Target, a DUF503 domain-containing protein from a Dehalococcoidia bacterium: MHIGICSLKIYMESSHSLKNSRGITRSLVERVRDRFNVSAAEESDNNLWQTSDIVFCSVGNDIPYINGQISALMTYVESLRLDFEIIDYSTEIISGV

Starting binder, a 117-residue nanobody (VHH): EVQLVESGGGLVQTGGSLRLSCTASGSGFSKYVMGWYRQVPGTQYELVAGINIKGYIDYEDSVKGRFTISRDNAKNTLYLQMNSLKPEDTGMYYCAGFYPRLNYESWGQGTQVTVSS

The predicted pose of the binder on its target:
Amino acid sequence: MHIGICSLKIYMESSHSLKNSRGITRSLVERVRDRFNVSAAEESDNNLWQTSDIVFCSVGNDIPYINGQISALMTYVESLRLDFEIIDYSTEIISGV
Amino acid sequence: EVQLVESGGGLVQTGGSLRLSCTASGSGFSKYVMGWYRQVPGTQYELVAGINIKGYIDYEDSVKGRFTISRDNAKNTLYLQMNSLKPEDTGMYYCAGFYPRLNYESWGQGTQVTVSS
Repeated sequence: MHIGICSLKIYMESSHSLKNSRGITRSLVERVRDRFNVSAAEESDNNLWQTSDIVFCSVGNDIPYINGQISALMTYVESLRLDFEIIDYSTEIISGV
Repeated sequence: EVQLVESGGGLVQTGGSLRLSCTASGSGFSKYVMGWYRQVPGTQYELVAGINIKGYIDYEDSVKGRFTISRDNAKNTLYLQMNSLKPEDTGMYYCAGFYPRLNYESWGQGTQVTVSS
């Protein structure tokens, strides 16, 4: 079994409040969960204003499928017309789970 | 990446005022999203006040109307004017900045603010 992990950092330049930033992050997470069979969490230790760190993960037994899912997820996130910019991302696969 | 140094903390009585300063060494200060953060022992850092590169400002609810954030890009300096201080404002105050283009963040070492009854 394998775990696919996709970590994102987003920047919300036009966000003028913490409530607005949390709304943008929540909308992103909900849209990804609605389209992909993934678990998602916002990093609780990110304290920097106007930024969010988000992790998506899924489990599977086929590495090519997991890589395809992560690629499709990233394409989908890049296509969203939400008020954020993706400033960094990383992917990792953990095997032997 | 900039280095940040805070100053202006100290001991003050309830109702008093302090002005914190944060001086950045290096160039590019105007490109950083800046903020003041504080830590109450045993908790995560919380944003006190933020100011971005377009001049948008936000404050934590408990400090609105008492604290004022400002920046002077010509002097590479961030300020926090703290008025009507309360004992619950006691904590370690940090200046922090984020440079989105290069994904850099920088934190100062902190300055202690203590508000006595």

The site centered on a target loop carrying Leu48, Trp49 and Gln50. Beside it lay the strand residues Lys9, Tyr11, Thr51, Ile87 and Asp88, and a second loop running from Glu13 to Ser17, followed by the helical Leu18. The nanobody met this surface with its three complementarity-determining regions (CDRs) and with framework residues, including Tyr37, Leu47 and Trp107. Residues are numbered sequentially along each chain, without an antibody numbering scheme.

All structures and binding effects were computed, not measured. Each candidate was built on the current lead, the best design up to that point, and compared with it.

## Candidate 1: G50W/N52Y

In the binder's CDR2, Gly50 grazed target Trp49, while Asn52 packed against Trp49 and Gln50 and hydrogen-bonded to Gln50 and the Glu13 backbone. The predicted outcome was a large loss of affinity. No reliable pose emerged. The aromatic rings may have crowded Trp49, although their effects could not be separated.

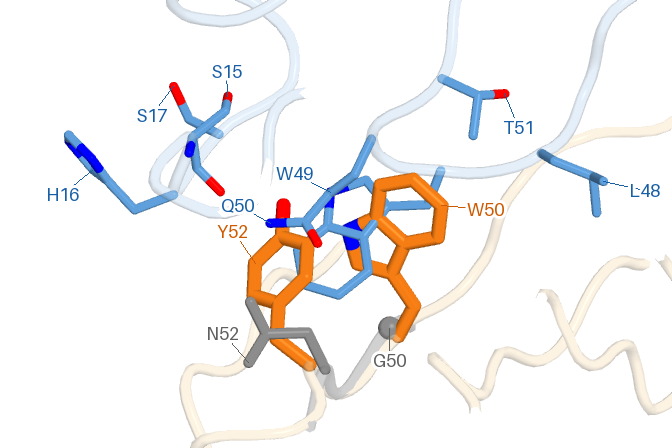
G50W/N52Y laid onto the earlier pose near target Leu48, Trp49 and Gln50, with old side chains in gray, new ones in orange and target residues in blue. Dashes in these pictures mark polar contacts in a single prediction; the description keeps to bonds found in a majority of the models.

## Candidate 2: V33S/E105D

Binder Val33, in CDR1, packed against target Tyr11 and Trp49, and Glu105, in CDR3, against Leu48. The current lead was predicted to remain the better binder. The candidate's placement was uncertain, but both substitutions removed carbon atoms that had plausibly helped cover these hydrophobic residues.

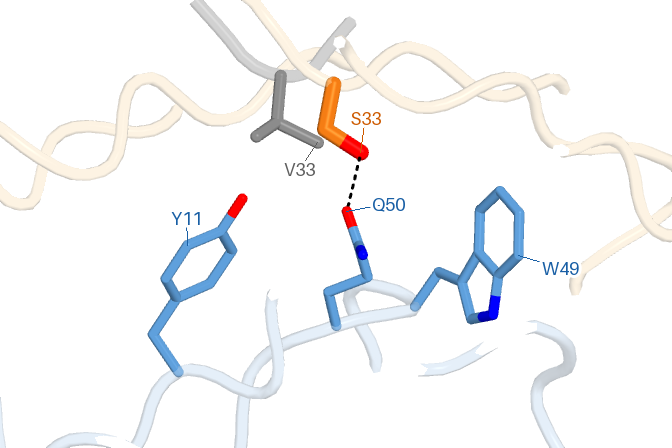
V33S beside target Tyr11, Trp49 and Gln50.

## Candidate 3: G50E

Binder Gly50, at the edge of target Trp49, was replaced on its own. This sharply lowered predicted affinity and left no dependable pose. Glycine has no side chain, and the space it left open may have been needed to accommodate the tryptophan.

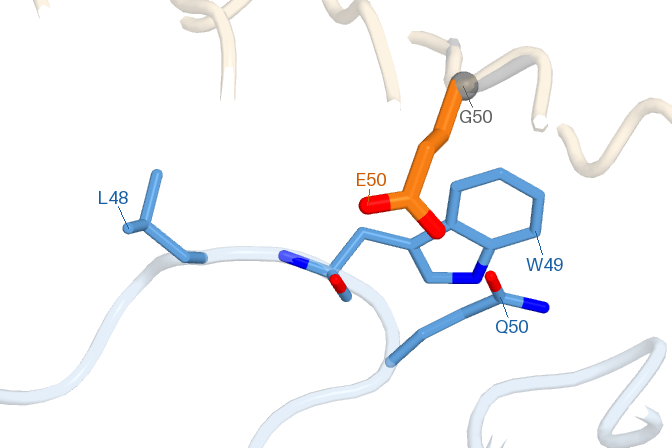
G50E laid onto the earlier pose near target Leu48, Trp49 and Gln50.

## Candidate 4: D58H

Asp58, in the binder's CDR2, lay against target Ser17 and Trp49 and hydrogen-bonded to the Leu18 backbone. The substitution was predicted to leave a poorer binder, and the complex could not be modelled with confidence. A compact carboxylate is a good acceptor for a backbone NH, a role the bulkier histidine may have filled less well.

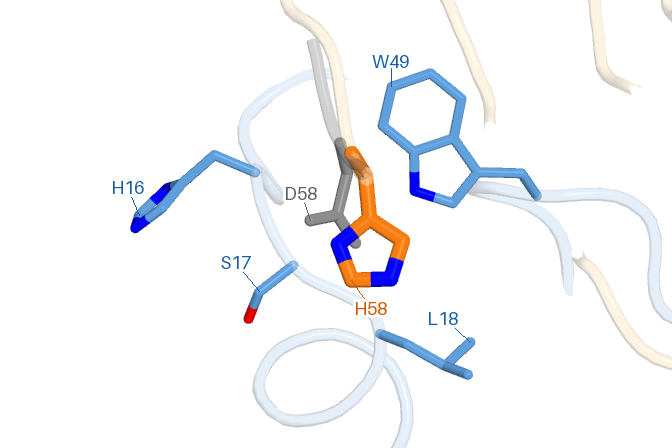
D58H near target His16, Ser17, Leu18 and Trp49.

## Candidate 5: I51T

Ile51, in the binder's CDR2, only brushed target Trp49. The variant was expected to bind about as well as the current lead, which was retained. Threonine made the same marginal contact, suggesting that this side chain contributed little to the interface.

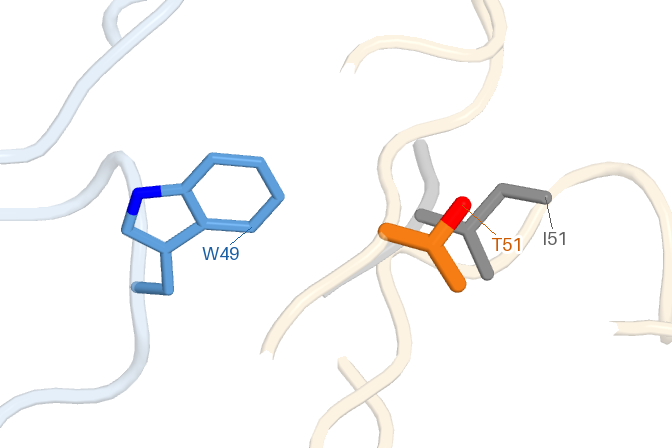
I51T near target Trp49.

## Candidate 6: N52A

Binder Asn52 packed against target Trp49 and Gln50, with hydrogen bonds to Gln50 and the Glu13 backbone. In the modelled complex, the alanine variant bound more favorably, and it became the current lead.

Ala52 kept only the packing on Trp49. Binder Val33 also lost contact with Trp49, and binder Lys54 lost its salt bridge to Glu13, so the contacts did not explain the gain. Possibly a small nonpolar group fitted better, or the asparagine's hydrogen bonds had not repaid the cost of removing it from water.

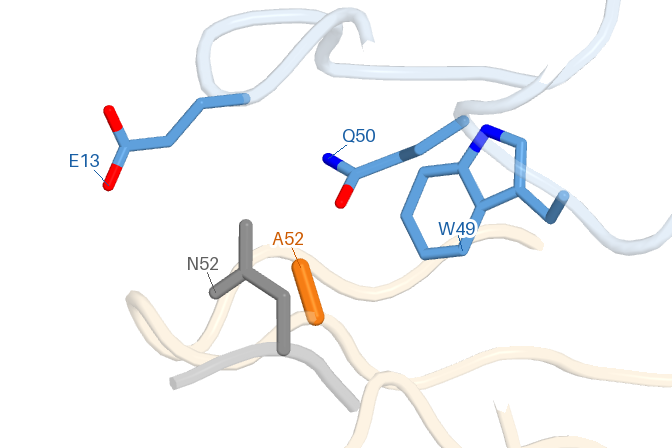
N52A near target Glu13, Trp49 and Gln50.

## Candidate 7: I51F

Binder Ile51, still barely reaching target Trp49, was exchanged for an aromatic residue. The prediction was essentially no change in affinity, and the current lead stayed. Phenylalanine also just grazed Trp49. Tolerance of both threonine and phenylalanine suggested that the target was largely indifferent to this position.

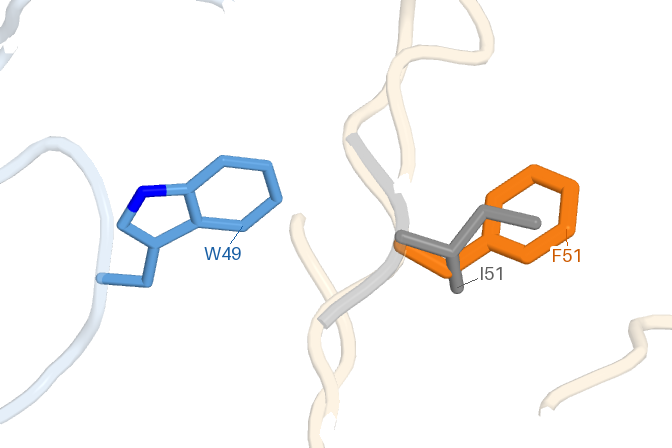
I51F near target Trp49.

## Candidate 8: A96F/G97F

Ala96 and Gly97, at the start of the binder's CDR3, lightly touched target Leu48. The current lead was predicted to outperform this candidate. Phe96 packed on Leu48, but Phe97 found no steady partner. Binder Lys54 gained a hydrogen bond to target Ser14 and Tyr56 reached Trp49, while binder Leu47 lost Trp49 and Glu105 lost Leu48. The new rings seemed to have shifted the interface at the expense of existing packing.

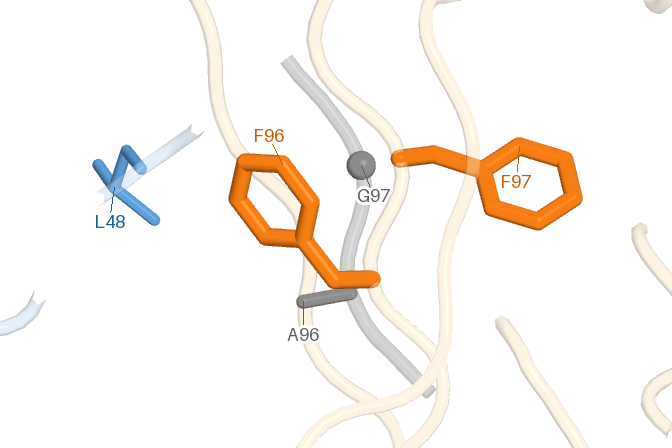
A96F/G97F near target Leu48.

## Candidate 9: Y59V/Y99N

Neither binder Tyr59, in CDR2, nor Tyr99, in CDR3, touched the target consistently. Replacing them raised predicted affinity, and this candidate, which retained Ala52, became the current lead. The new residues made no steady contact either, while binder Phe98 lost its packing on target Tyr11 and Asn103 its packing on Ile87. The gain was presumably indirect, perhaps through loop conformation, and this comparison could not assign it to either substitution.

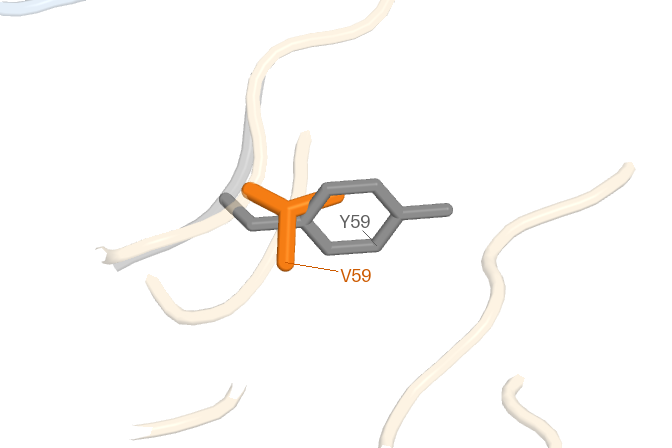
Y59V, with no target residue close enough to be drawn.

## Candidate 10: G50Y/N103R

Binder Gly50 bordered target Trp49, and Asn103, in CDR3, packed on Lys9 and hydrogen-bonded to Asp88. The pair was predicted to make a much poorer binder, and no trustworthy pose was found. Arginine might have paired with Asp88 or been repelled by Lys9, but crowding at position 50 could have accounted for the loss alone.

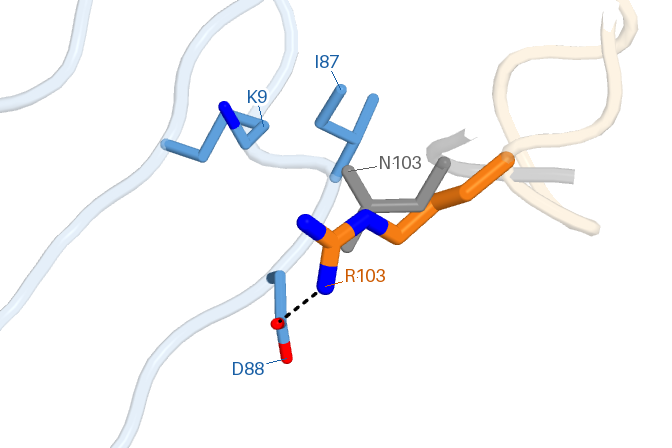
N103R near target Lys9, Ile87 and Asp88.

## Candidate 11: P100G

Pro100, in the binder's CDR3, rested against target Tyr11. The glycine variant was expected to bind far worse, and it had no well-defined pose. Proline both packs well on aromatic rings and restrains the backbone, so glycine probably removed a contact and loosened the loop at once.

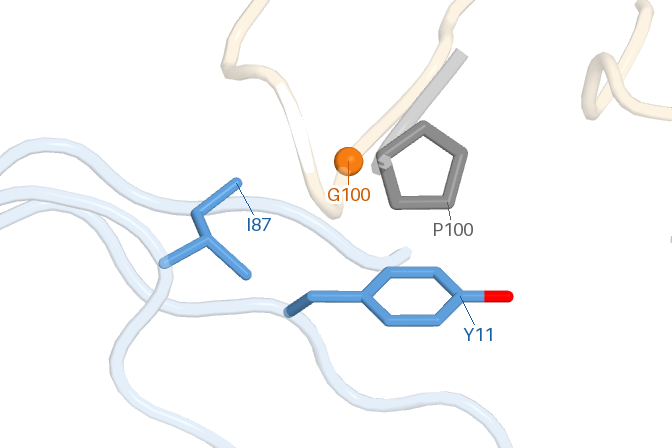
P100G laid onto the earlier pose near target Tyr11 and Ile87.

## Candidate 12: Y56N/F98L

Binder Tyr56, in CDR2, packed on target Ser14 and His16, while Phe98, in CDR3, spanned Lys9, Leu48, Thr51 and Ile87. The modelled candidate bound much less favorably. Asn56 merely skimmed the surface, Leu98 kept only Thr51, and binder Lys54 lost contact with Glu13. A new salt bridge from binder Glu105 to Lys9 apparently could not offset the loss of aromatic packing.

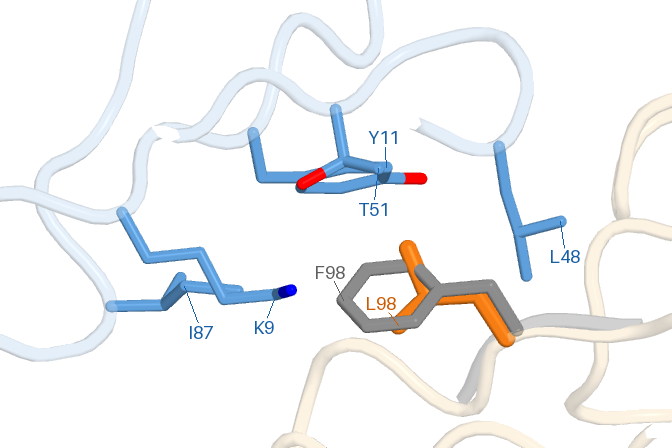
F98L among target Lys9, Tyr11, Leu48, Thr51 and Ile87.

## Candidate 13: V33S/G50V

In the current lead, binder Val33 packed on target Gln50, and Gly50 remained at the rim of Trp49. A large drop in affinity was predicted, with no convincing pose. Even valine may have been too big for position 50, although Ser33 could have shared the responsibility.

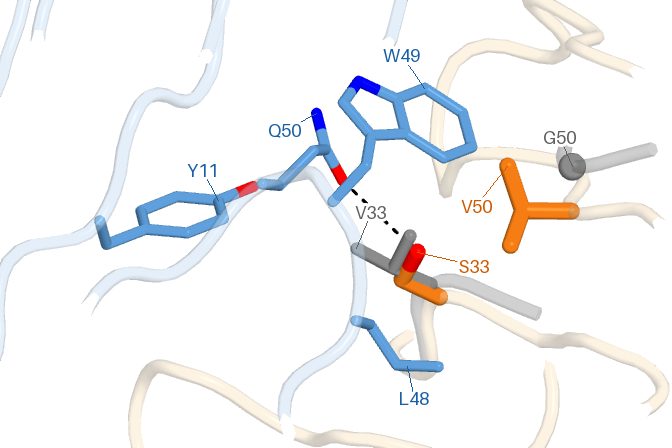
V33S/G50V near target Tyr11, Leu48, Trp49 and Gln50.

## Candidate 14: G97V

Binder Gly97 made only a glancing contact with target Leu48. The current lead was predicted to be by far the better binder. Val97 had no steady target contact, and a backbone hydrogen bond appeared between binder Tyr45 and target Asn47. These contacts did not explain the loss. Glycine may have allowed a CDR3 conformation that both valine and phenylalanine disturbed.

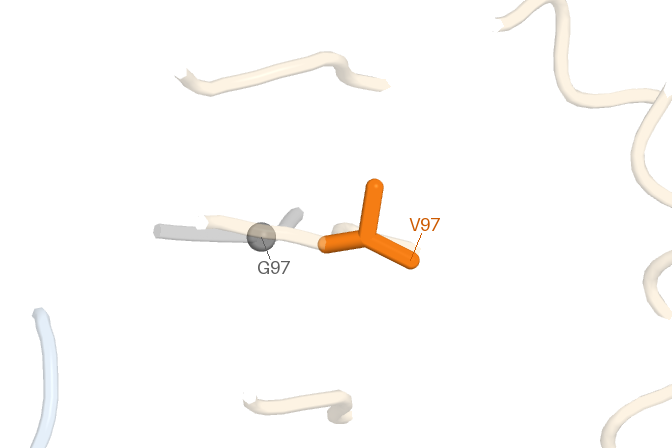
G97V, with no target residue close enough to be drawn.

## Candidate 15: I53L/F98W

Ile53, in the binder's CDR2, brushed target Tyr11, and Phe98 covered Lys9, Leu48, Thr51 and Ile87. The substitutions lowered predicted affinity. Leu53 behaved like isoleucine. Trp98 gave up Lys9 but added Tyr11, Gln50 and a hydrogen bond to the Trp49 backbone, while binder Val33 lost Gln50. Broader contact did not ensure a better fit, perhaps because the larger ring displaced its neighbors, though Leu53 could not be excluded as a cause.

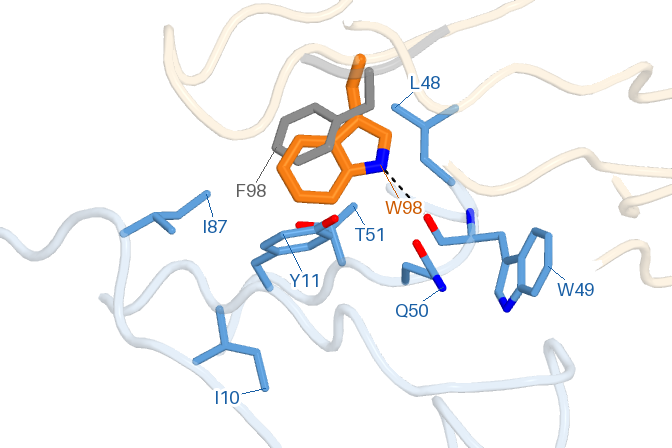
F98W among target Tyr11, Leu48, Trp49, Gln50, Thr51 and Ile87.

## Candidate 16: V33Q

Binder Val33, packed against target Gln50, was changed alone. The result was predicted to be a far poorer binder, even though Gln33 touched both Trp49 and Gln50. Glutamine may have buried a polar group without a hydrogen-bond partner. A preference for a compact nonpolar residue would also fit the Ser33 candidates.

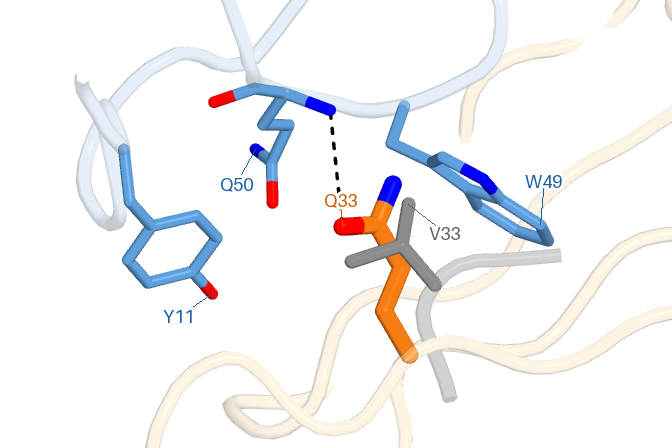
V33Q beside target Tyr11, Trp49 and Gln50.

## Candidate 17: V59Y

Binder Val59 had no steady target contact, and this substitution restored the original tyrosine while keeping Asn99. The variant was expected to bind far worse. Tyr59 still did not engage the target, but binder Val33 lost its packing on Gln50. The reversion showed that Val59 mattered in this background, presumably through an indirect structural effect, whereas Asn99 had no demonstrated benefit of its own.

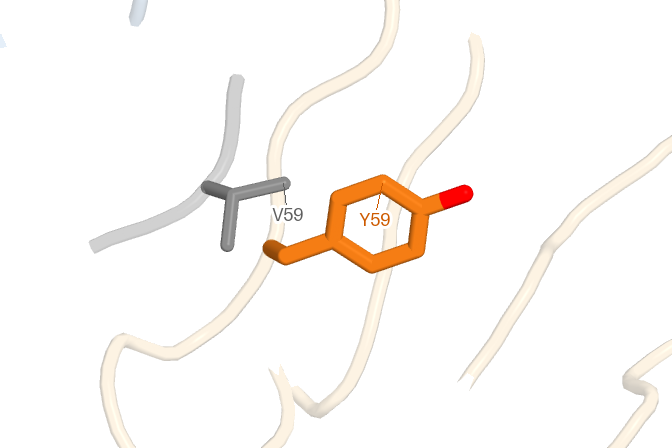
V59Y, with no target residue close enough to be drawn.

## Candidate 18: F98I/N103D

Binder Phe98 packed on target Lys9, Leu48, Thr51 and Ile87, and Asn103 touched Lys9 and hydrogen-bonded to Asp88. In the computed complex, the candidate bound much less favorably. Ile98 retained only Leu48 and Thr51. Asp103 formed a salt bridge with Lys9 but placed its negative charge near Asp88. Binder Arg101 gained packing on Tyr11 and a salt bridge to Glu13, yet reduced coverage and charge repulsion probably outweighed these additions.

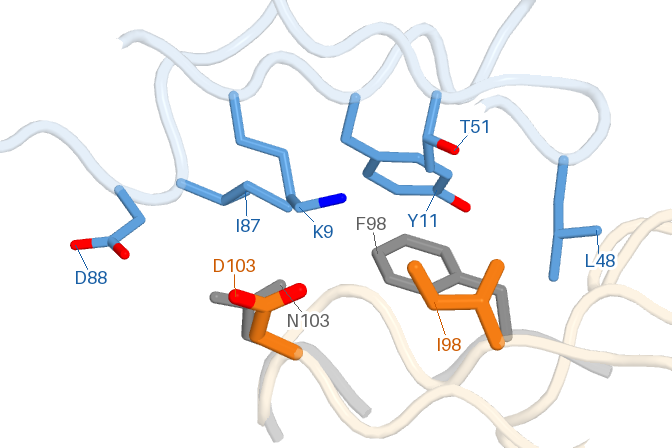
F98I/N103D near target Lys9, Tyr11, Leu48, Thr51, Ile87 and Asp88.

## What the target wants from a binder

The best design was candidate 9, carrying N52A/Y59V/Y99N. It was predicted to bind far better than the starting nanobody, with moderate confidence in the modelled interface.

Final sequence: EVQLVESGGGLVQTGGSLRLSCTASGSGFSKYVMGWYRQVPGTQYELVAGIAIKGYIDVEDSVKGRFTISRDNAKNTLYLQMNSLKPEDTGMYYCAGFNPRLNYESWGQGTQVTVSS

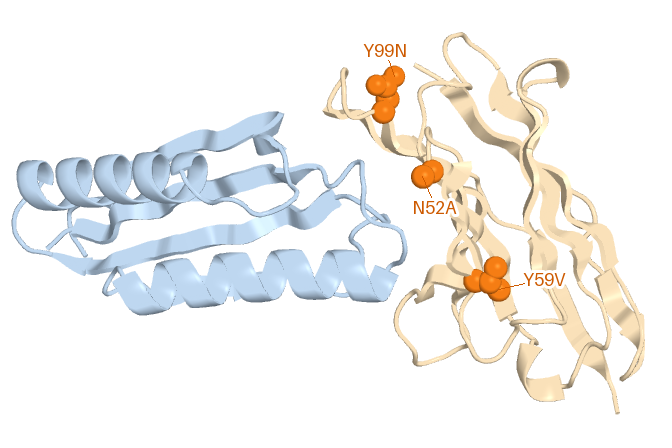
The final complex, with the target in pale blue, the binder in pale orange and the side chains changed by N52A/Y59V/Y99N as orange spheres.

The predictions favored a close, largely nonpolar fit around target Leu48 and Trp49. Binder Tyr37, Phe98, Glu105 and Trp107 surrounded Leu48, while Leu47, Ala52 and Asp58 lined Trp49, whose backbone hydrogen-bonded to Tyr37. Small residues were preferred nearby: glycine at binder positions 50 and 97, alanine at 52 and valine at 33. Position 51 was permissive, whereas valine was favored over tyrosine at 59 despite making no steady contact.

Around this core, the predictions favored Pro100 against target Tyr11 and Asp58 at the Leu18 backbone. They also supported keeping Phe98, Tyr56 against target Ser14 and His16, and a neutral Asn103 between the oppositely charged Lys9 and Asp88, although these were changed only in pairs. The changes to avoid were side chains at 50 or 97, polar residues at 33, glycine at 100, and extra contacts or salt bridges gained at the cost of existing packing.